The target is a KRAB domain-containing protein from Amniota.

Target sequence: MEVLSFEDVAVYFTEWEGSLLDPSQKALYRDVMLDNYENIASLEFLIPKPDLVAQLEQGKEPWVSVNWPRTNERVS

Starting nanobody, numbered sequentially along the chain: QVQLQESGGGLVQAGGSLRLSCAASGHISSLNIMGWFRQAPGKEREFVGAINLDNDRTSYADSVKDRFTISRDNAKNTVYLEMNNLKPEDTAVYYCAAADLYDYLLGGRGLEWYWGQGTQVTVSS

Structure prediction before any mutation:
């Protein structure tokens, strides 16, 4: 069985991406990331809490400085 | 299945204005982030500005803040980039891009971006 890690399901936003989210979209992001962590933690003994999750639990906005775009793109 | 078509590029004198358009067509009902990027020769593609179509929030790169404005026309599925007080350093190919924010949040992967083919903006001094 392949081991699923939090980083397989983690989503990160840059500062400018985060500034586009309204409060309900930020709440959804928080809820999804916390649910993802809880699901992974239920499957694995002694998993340390990721920094992303800790920041979200504290009500912080954990934006990163990853440049856009992150992936090779589809061209229309 | 998604097409983005930029238009409105051209040659303009420094201090001038241009308005770029990006028309989206195809399977676009779920796209809720649209933005503009640019790439000058020999440089990396850089963020210019973006709009969240769910709430009309906008964000801009510092280099274009107060000079560029993003707006949209819901009836035409079109996003605009109004560029004012243009400078020679604004010369670049400008790309429209679009994504589904919820696909990113719920899919657990990085954003899948759709890109246009670009439109050239040249600002002469």
């Amino acid at each position: 069985m392949e081991v699923l890690s939090f980083e397989d399901v983690a989503v990160y936003f840059t500062e400018w991406e985060g500034s586009l989210l309204d409060p309900s979209q930020k709440a959804l992001y928080r809820d999804v990331m916390l649910d993802n962590y809880e699901n992974i933690a239920s499957l694995e003994f002694l998993i340390p809490k990721p920094d992303l999750v800790a920041q979200l639990e504290q009500g912080k906005e954990p934006w990163v400085s990853v440049n856009w775009p992150r992936t090779n793109e589809r061209v229309s | 299945q998604v097409q983005l078509q930029e238009s409105g590029g051209g040659l303009v004198q420094a201090g001038g204005s241009l308005r770029l358009s990006c028309a989206a067509s195809g399977h676009i009902s779920s796209l809720n982030i649209m933005g503009w990027f640019r790439q000058a020769p020999g440089k990396e593609r850089e963020f210019v500005g973006a709009i969240n179509l769910d709430n009309d929030r906008t964000s801009y790169a510092d280099s274009v803040k107060d000079r560029f404005t993003i707006s949209r026309d819901n009836a035409k599925n079109t996003v605009y980039l109004e560029m004012n007080n243009l400078k020679p350093e604004d010369t670049a190919v400008y790309y429209c891009a679009a994504a589904d924010l919820y696909d990113y949040l719920l899919g657990g992967r990085g954003l899948e971006w759709y890109w246009g083919q670009g439109t050239q903006v040249t600002v002469s001094s």

Every structure and every effect on binding described here comes from computation, not from experiment.

Round 1 pairs Ala50→Arg in the nanobody's CDR2 with Leu105→Met in CDR3, and the combination is predicted to be deleterious. Ala50 lies against the target's Trp16, and Leu105 against its Phe13, Leu28 and Tyr29. The mutant cannot be placed reliably. A long, charged arginine may crowd Trp16, but either mutation could be responsible.

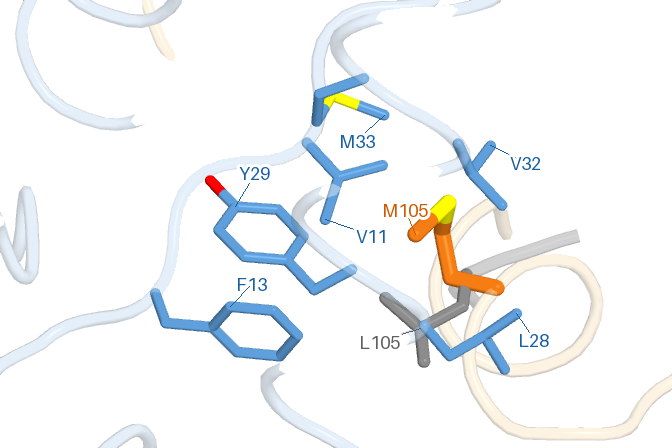
Leu105→Met near the target's Phe13, Leu28 and Tyr29, with the old side chain gray, the new one orange and target residues blue. Here and below, any dashes link polar atoms that lie close in one sampled model; some don't hold up in repeat predictions, and the text doesn't count them.

Round 2 tries Leu105→Ile alone, which is predicted to be beneficial. Isoleucine keeps the contacts with the target's Phe13, Leu28 and Tyr29 and also reaches Val32. Equal to leucine in size but branched nearer the backbone, it probably fits this hydrophobic patch more closely. This design becomes the incumbent.

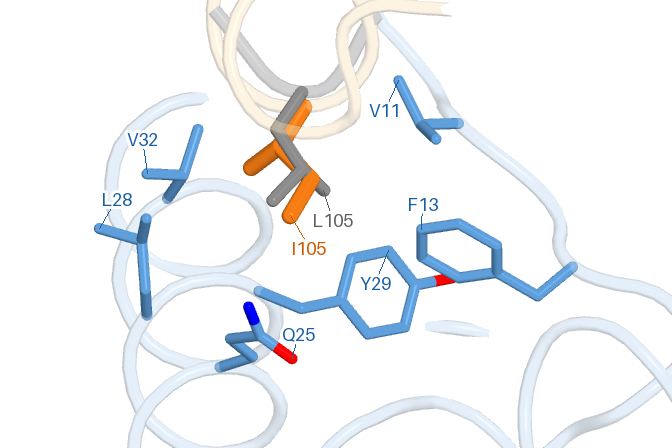
Leu105→Ile with the target's Phe13, Leu28, Tyr29 and Val32.

Thr58→Ile, in round 3, is predicted to be neutral. Both side chains only graze the target's Leu20, so added hydrophobicity at this CDR2 position seems to have little to work with. Elsewhere, the nanobody's Leu106 picks up the target's Val32, with no evident benefit. Thr58 stays.

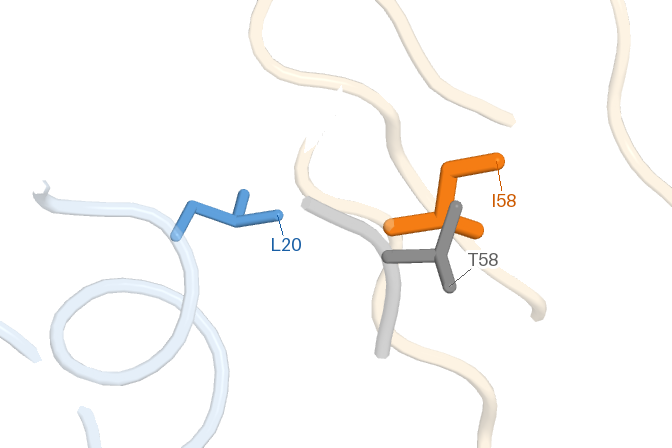
Thr58→Ile beside the target's Leu20.

With Asn52→His in round 4, the nanobody is far less likely to bind, by the model. Asn52, in CDR2, rests against the target's Leu20 and hydrogen-bonds to both its backbone and Gln25. The mutant has no dependable modelled placement. A bulkier ring probably cannot reproduce the geometry of the compact amide, and the mutation is dropped.

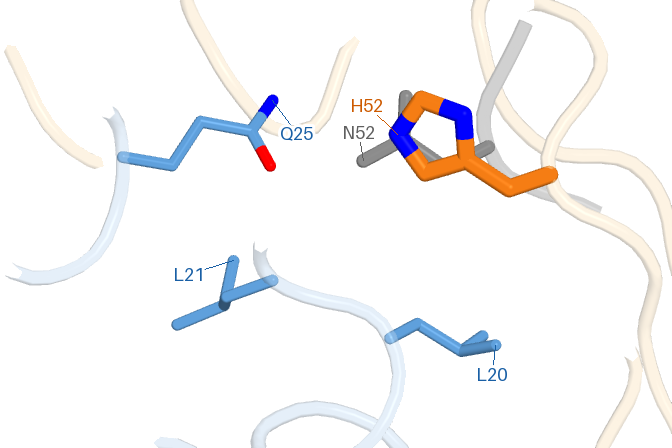
Asn52→His with the target's Leu20, Leu21 and Gln25.

Round 5 makes Tyr102→Ser in CDR3, a change predicted to be harmful. The tyrosine hydrogen-bonds to the target's Gln25 and lies against Gln25 and Leu28. With serine, the complex is too uncertain to read. Serine keeps a hydroxyl but presumably lacks the reach and surface that the ring supplies, so Tyr102 remains.

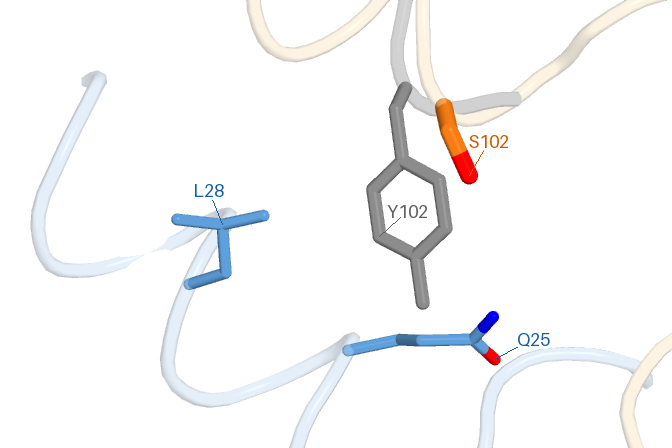
Tyr102→Ser with the target's Gln25 and Leu28.

In round 6, Ala99→Tyr makes the nanobody more likely to bind, by the model. Alanine at this CDR3 position has no consistent contact, whereas tyrosine hydrogen-bonds to the target's Glu17, apparently spanning a gap that a methyl group cannot. The nanobody's Arg57 also gains contact with the target's Leu21, while its Ile33 leaves Leu20. Tyr99 joins Ile105 in the incumbent.

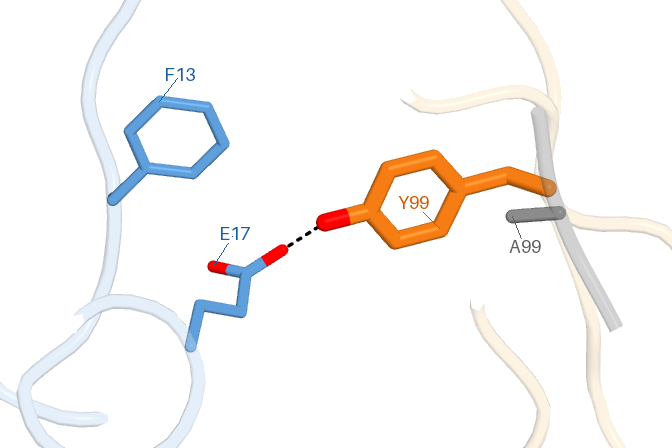
Ala99→Tyr near the target's Phe13 and Glu17.

Round 7 follows with Tyr99→Asn, predicted to be strongly deleterious. The bond to the target's Glu17 disappears, and the shifts at the nanobody's Ile33 and Arg57 reverse. Asparagine can donate hydrogen bonds but is probably too short to make this one. The incumbent keeps tyrosine.

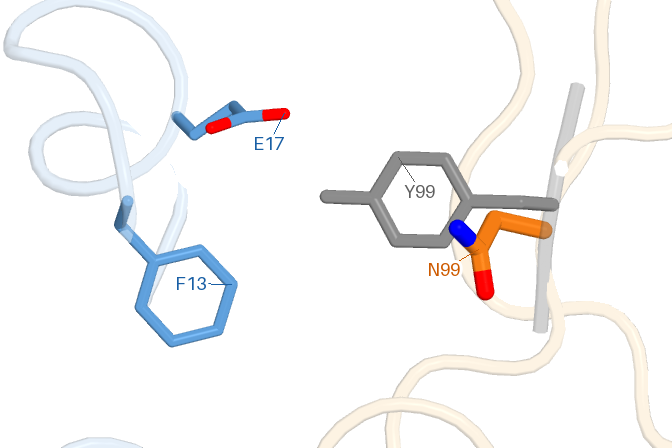
Tyr99→Asn near the target's Phe13 and Glu17.

Asp54→Pro in CDR2 and Tyr104→Trp in CDR3 come together in round 8, and the pair is predicted to be very harmful. In the incumbent, Asp54 hydrogen-bonds to the target's Gln25, while Tyr104 touches Val11 and Phe13 and bonds to the Tyr12 backbone. No trustworthy arrangement emerges for the mutant. Proline could distort its loop and tryptophan could be too large, but their effects cannot be separated. Neither is kept.

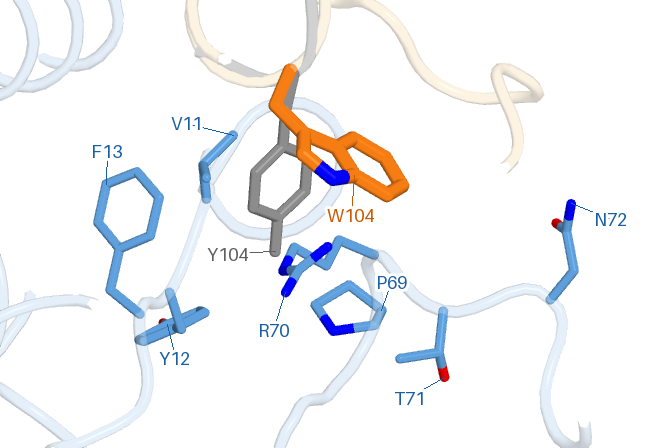
Tyr104→Trp with the target's Val11, Tyr12, Phe13 and Pro69 to Asn72.

Round 9 introduces Arg57→Ile in CDR2, which is predicted to be harmless. Arginine runs along the target's Leu20, Leu21 and Asp22; isoleucine touches only Leu20, and the nanobody's Asn55 loses its bond to Asp22. These contacts appear dispensable, but with no gain, Arg57 stays.

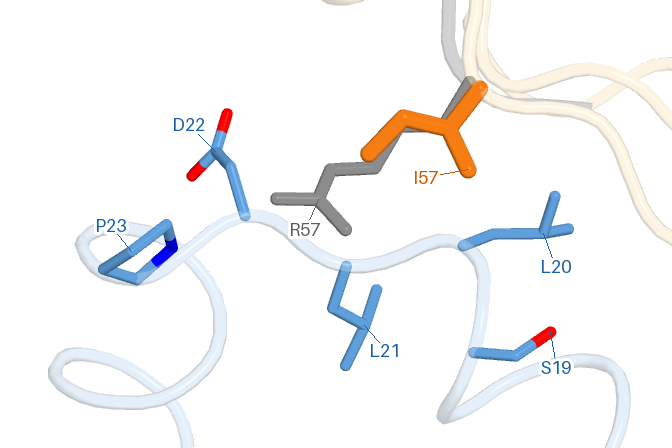
Arg57→Ile beside the target's Ser19 to Pro23.

For Tyr104→Val in round 10, the predicted effect is neutral. Valine gives up the hydrogen bond to the target's Tyr12 backbone yet still touches Val11 and Phe13. This suggests that neither that bond nor an aromatic ring is essential here. The incumbent is unchanged.

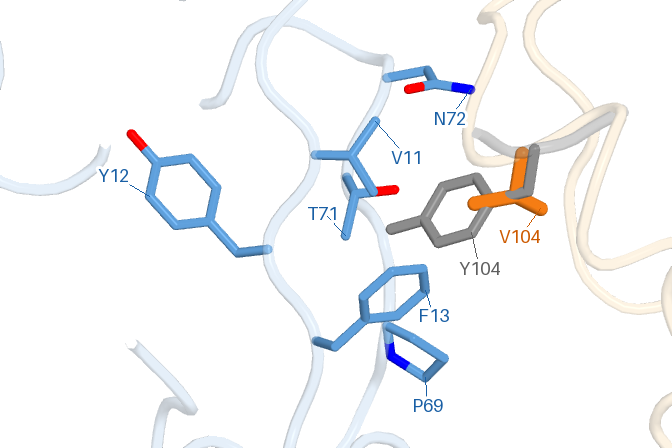
Tyr104→Val with the target's Val11, Tyr12 and Phe13.

Leu111→Phe, the CDR3 mutation in round 11, leaves the nanobody about as likely to bind, by the model. Leucine only brushes the target's Thr71, and phenylalanine only brushes Asn72. A larger hydrophobic group seems to find nothing useful beside these polar residues, and it is not adopted.

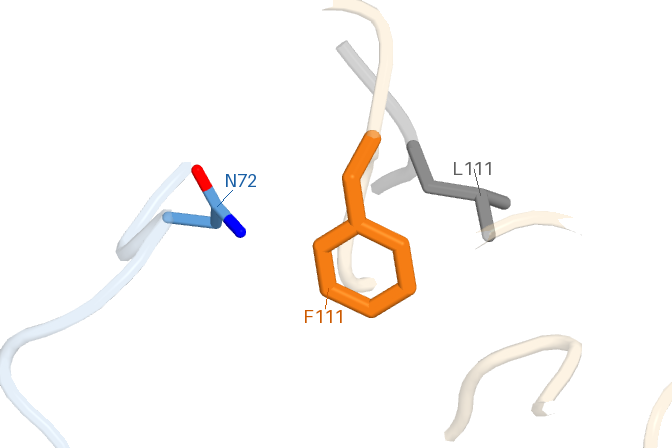
Leu111→Phe beside the target's Asn72.

Round 12 tests Tyr99→Leu, and it is predicted to be deleterious. Leucine cannot hydrogen-bond to the target's Glu17 and makes no lasting contact. The nanobody's Asn55 and Tyr102 also lose their bonds to the target's Asp22 and Gln25, and new contacts at its Ile33 and Glu112 do not compensate. Alongside alanine and asparagine, this suggests that position 99 needs both length and a polar tip. Tyr99 is retained.

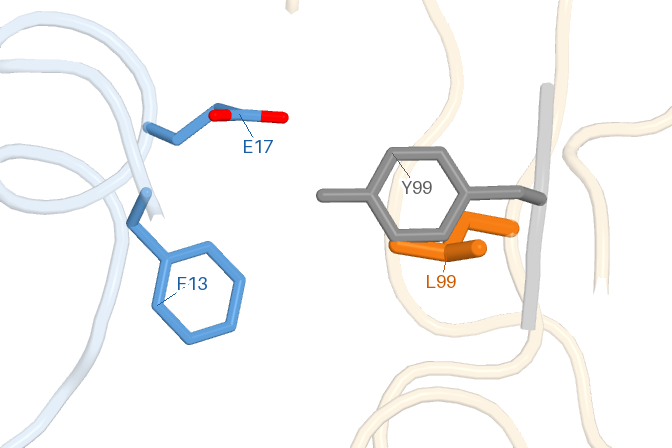
Tyr99→Leu near the target's Phe13 and Glu17.

Round 13 combines Tyr104→Phe with Ile105→Trp, leaving a design that is less likely to bind, by the model. Phe104 loses the bond to the target's Tyr12 backbone but spreads onto Leu28, Tyr29 and Val32. Trp105 keeps Leu28 and Val32 while losing Phe13 and Tyr29, and the nanobody's Asn52 no longer rests against Leu20. Since Val104 manages without the Tyr12 bond, poor fit of the bulky tryptophan is a plausible cause, though it is not tested alone. Both mutations are discarded.

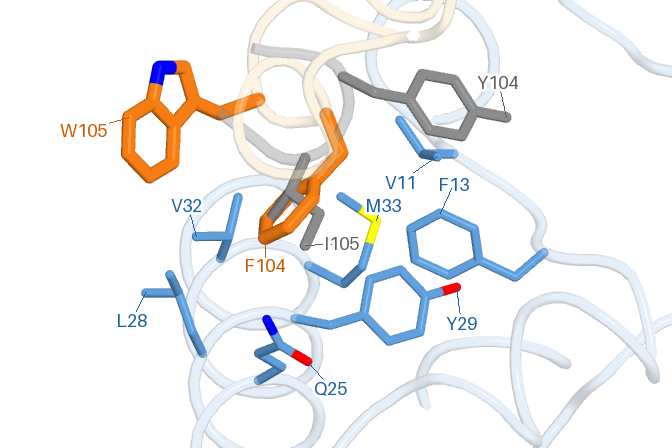
Tyr104→Phe and Ile105→Trp with the target's Val11, Phe13, Leu28, Tyr29 and Val32.

Asp54→Gln, in round 14, is predicted to be harmless. Glutamine preserves the hydrogen bond to the target's Gln25, so a negative charge seems unnecessary here. The nanobody's Ile33 regains the target's Leu20 while its Asn55 loses the bond to Asp22. Asp54 remains in the incumbent.

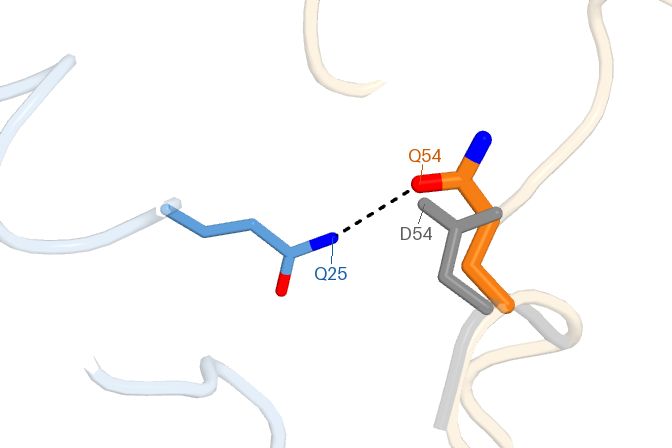
Asp54→Gln with the target's Gln25.

Round 15 makes Leu106→Arg and Leu111→Arg in CDR3, which together are predicted to be helpful. Position 106 trades contact with the target's Val32 for Leu28. Position 111, previously just skimming Thr71, now hydrogen-bonds to the Tyr12 backbone and forms a salt bridge with Glu17. The nanobody's Ser59 and Tyr114 also gain contacts with the target's Trp16 and Ser76, respectively. Charge pairing with Glu17 is an attractive explanation, but neither arginine is tested alone. Both enter the incumbent.

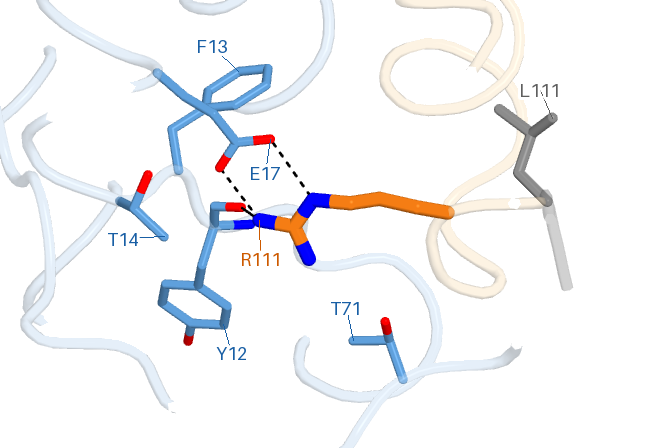
Leu111→Arg with the target's Tyr12, Phe13, Thr14, Glu17 and Thr71.

In round 16, Thr58→Leu is predicted to be neutral. Leucine makes only glancing contact with the target's Ser19 and Leu20, much as threonine does with Leu20. The nanobody's Arg57 loses a bond to the Leu21 backbone but also escapes the like charge of the target's Lys26, changes that may offset each other. Thr58 stays.

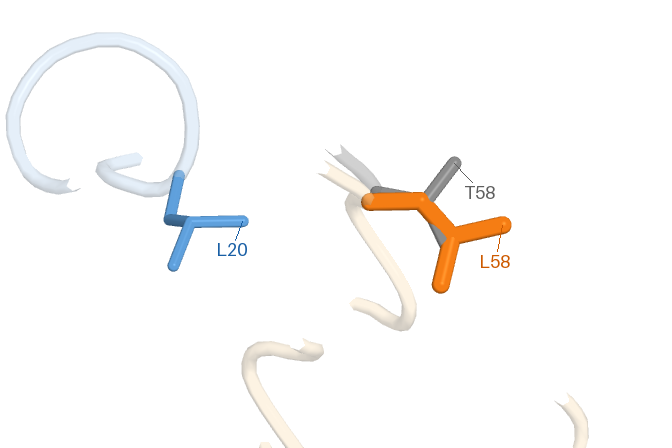
Thr58→Leu beside the target's Leu20.

The best design is the incumbent from round 15, carrying Ala99→Tyr, Leu105→Ile, Leu106→Arg and Leu111→Arg. By the model, it is far more likely to bind than the starting nanobody, and its interface is confidently predicted.

Final sequence: QVQLQESGGGLVQAGGSLRLSCAASGHISSLNIMGWFRQAPGKEREFVGAINLDNDRTSYADSVKDRFTISRDNAKNTVYLEMNNLKPEDTAVYYCAAYDLYDYIRGGRGREWYWGQGTQVTVSS

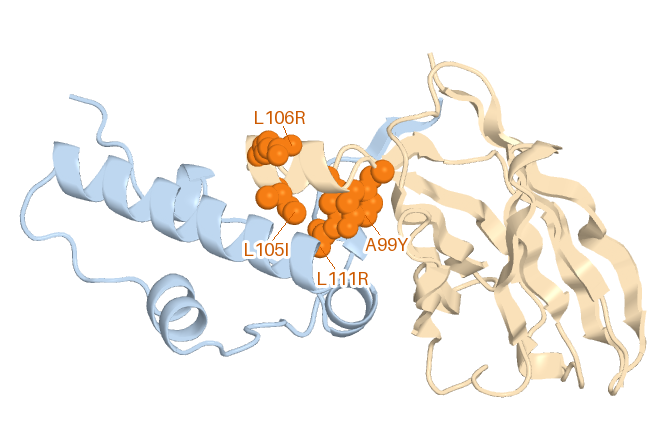
The whole final complex, with the target pale blue, the nanobody pale orange and side chains that differ from the start as orange spheres.

Against this target, the predictions favor hydrophobic coverage of Phe13, Leu28, Tyr29 and Val32, with isoleucine at nanobody position 105 the best fit tried. They favor long hydrogen-bond donors toward the target's Glu17: tyrosine at 99 and arginine at 111, the latter supported only together with Arg106. Around the target's Leu20 and Gln25, they favor the compact amide of Asn52, the ring and hydroxyl of Tyr102, and a hydrogen-bonding residue such as aspartate or glutamine at 54. In the final model, the nanobody's Ile33, Phe37, Phe47 and Ala50 also surround the target's Trp16, and its Glu112 pairs with Arg74, though none of these is tested individually.

Nanobody positions 57, 58 and 104 tolerate the aliphatic replacements tried, without predicted gain. The predictions argue against histidine at 52, serine at 102, and short or purely hydrophobic side chains at 99. Arg50 with Met105, Pro54 with Trp104, and Phe104 with Trp105 are also disfavored, but only as pairs.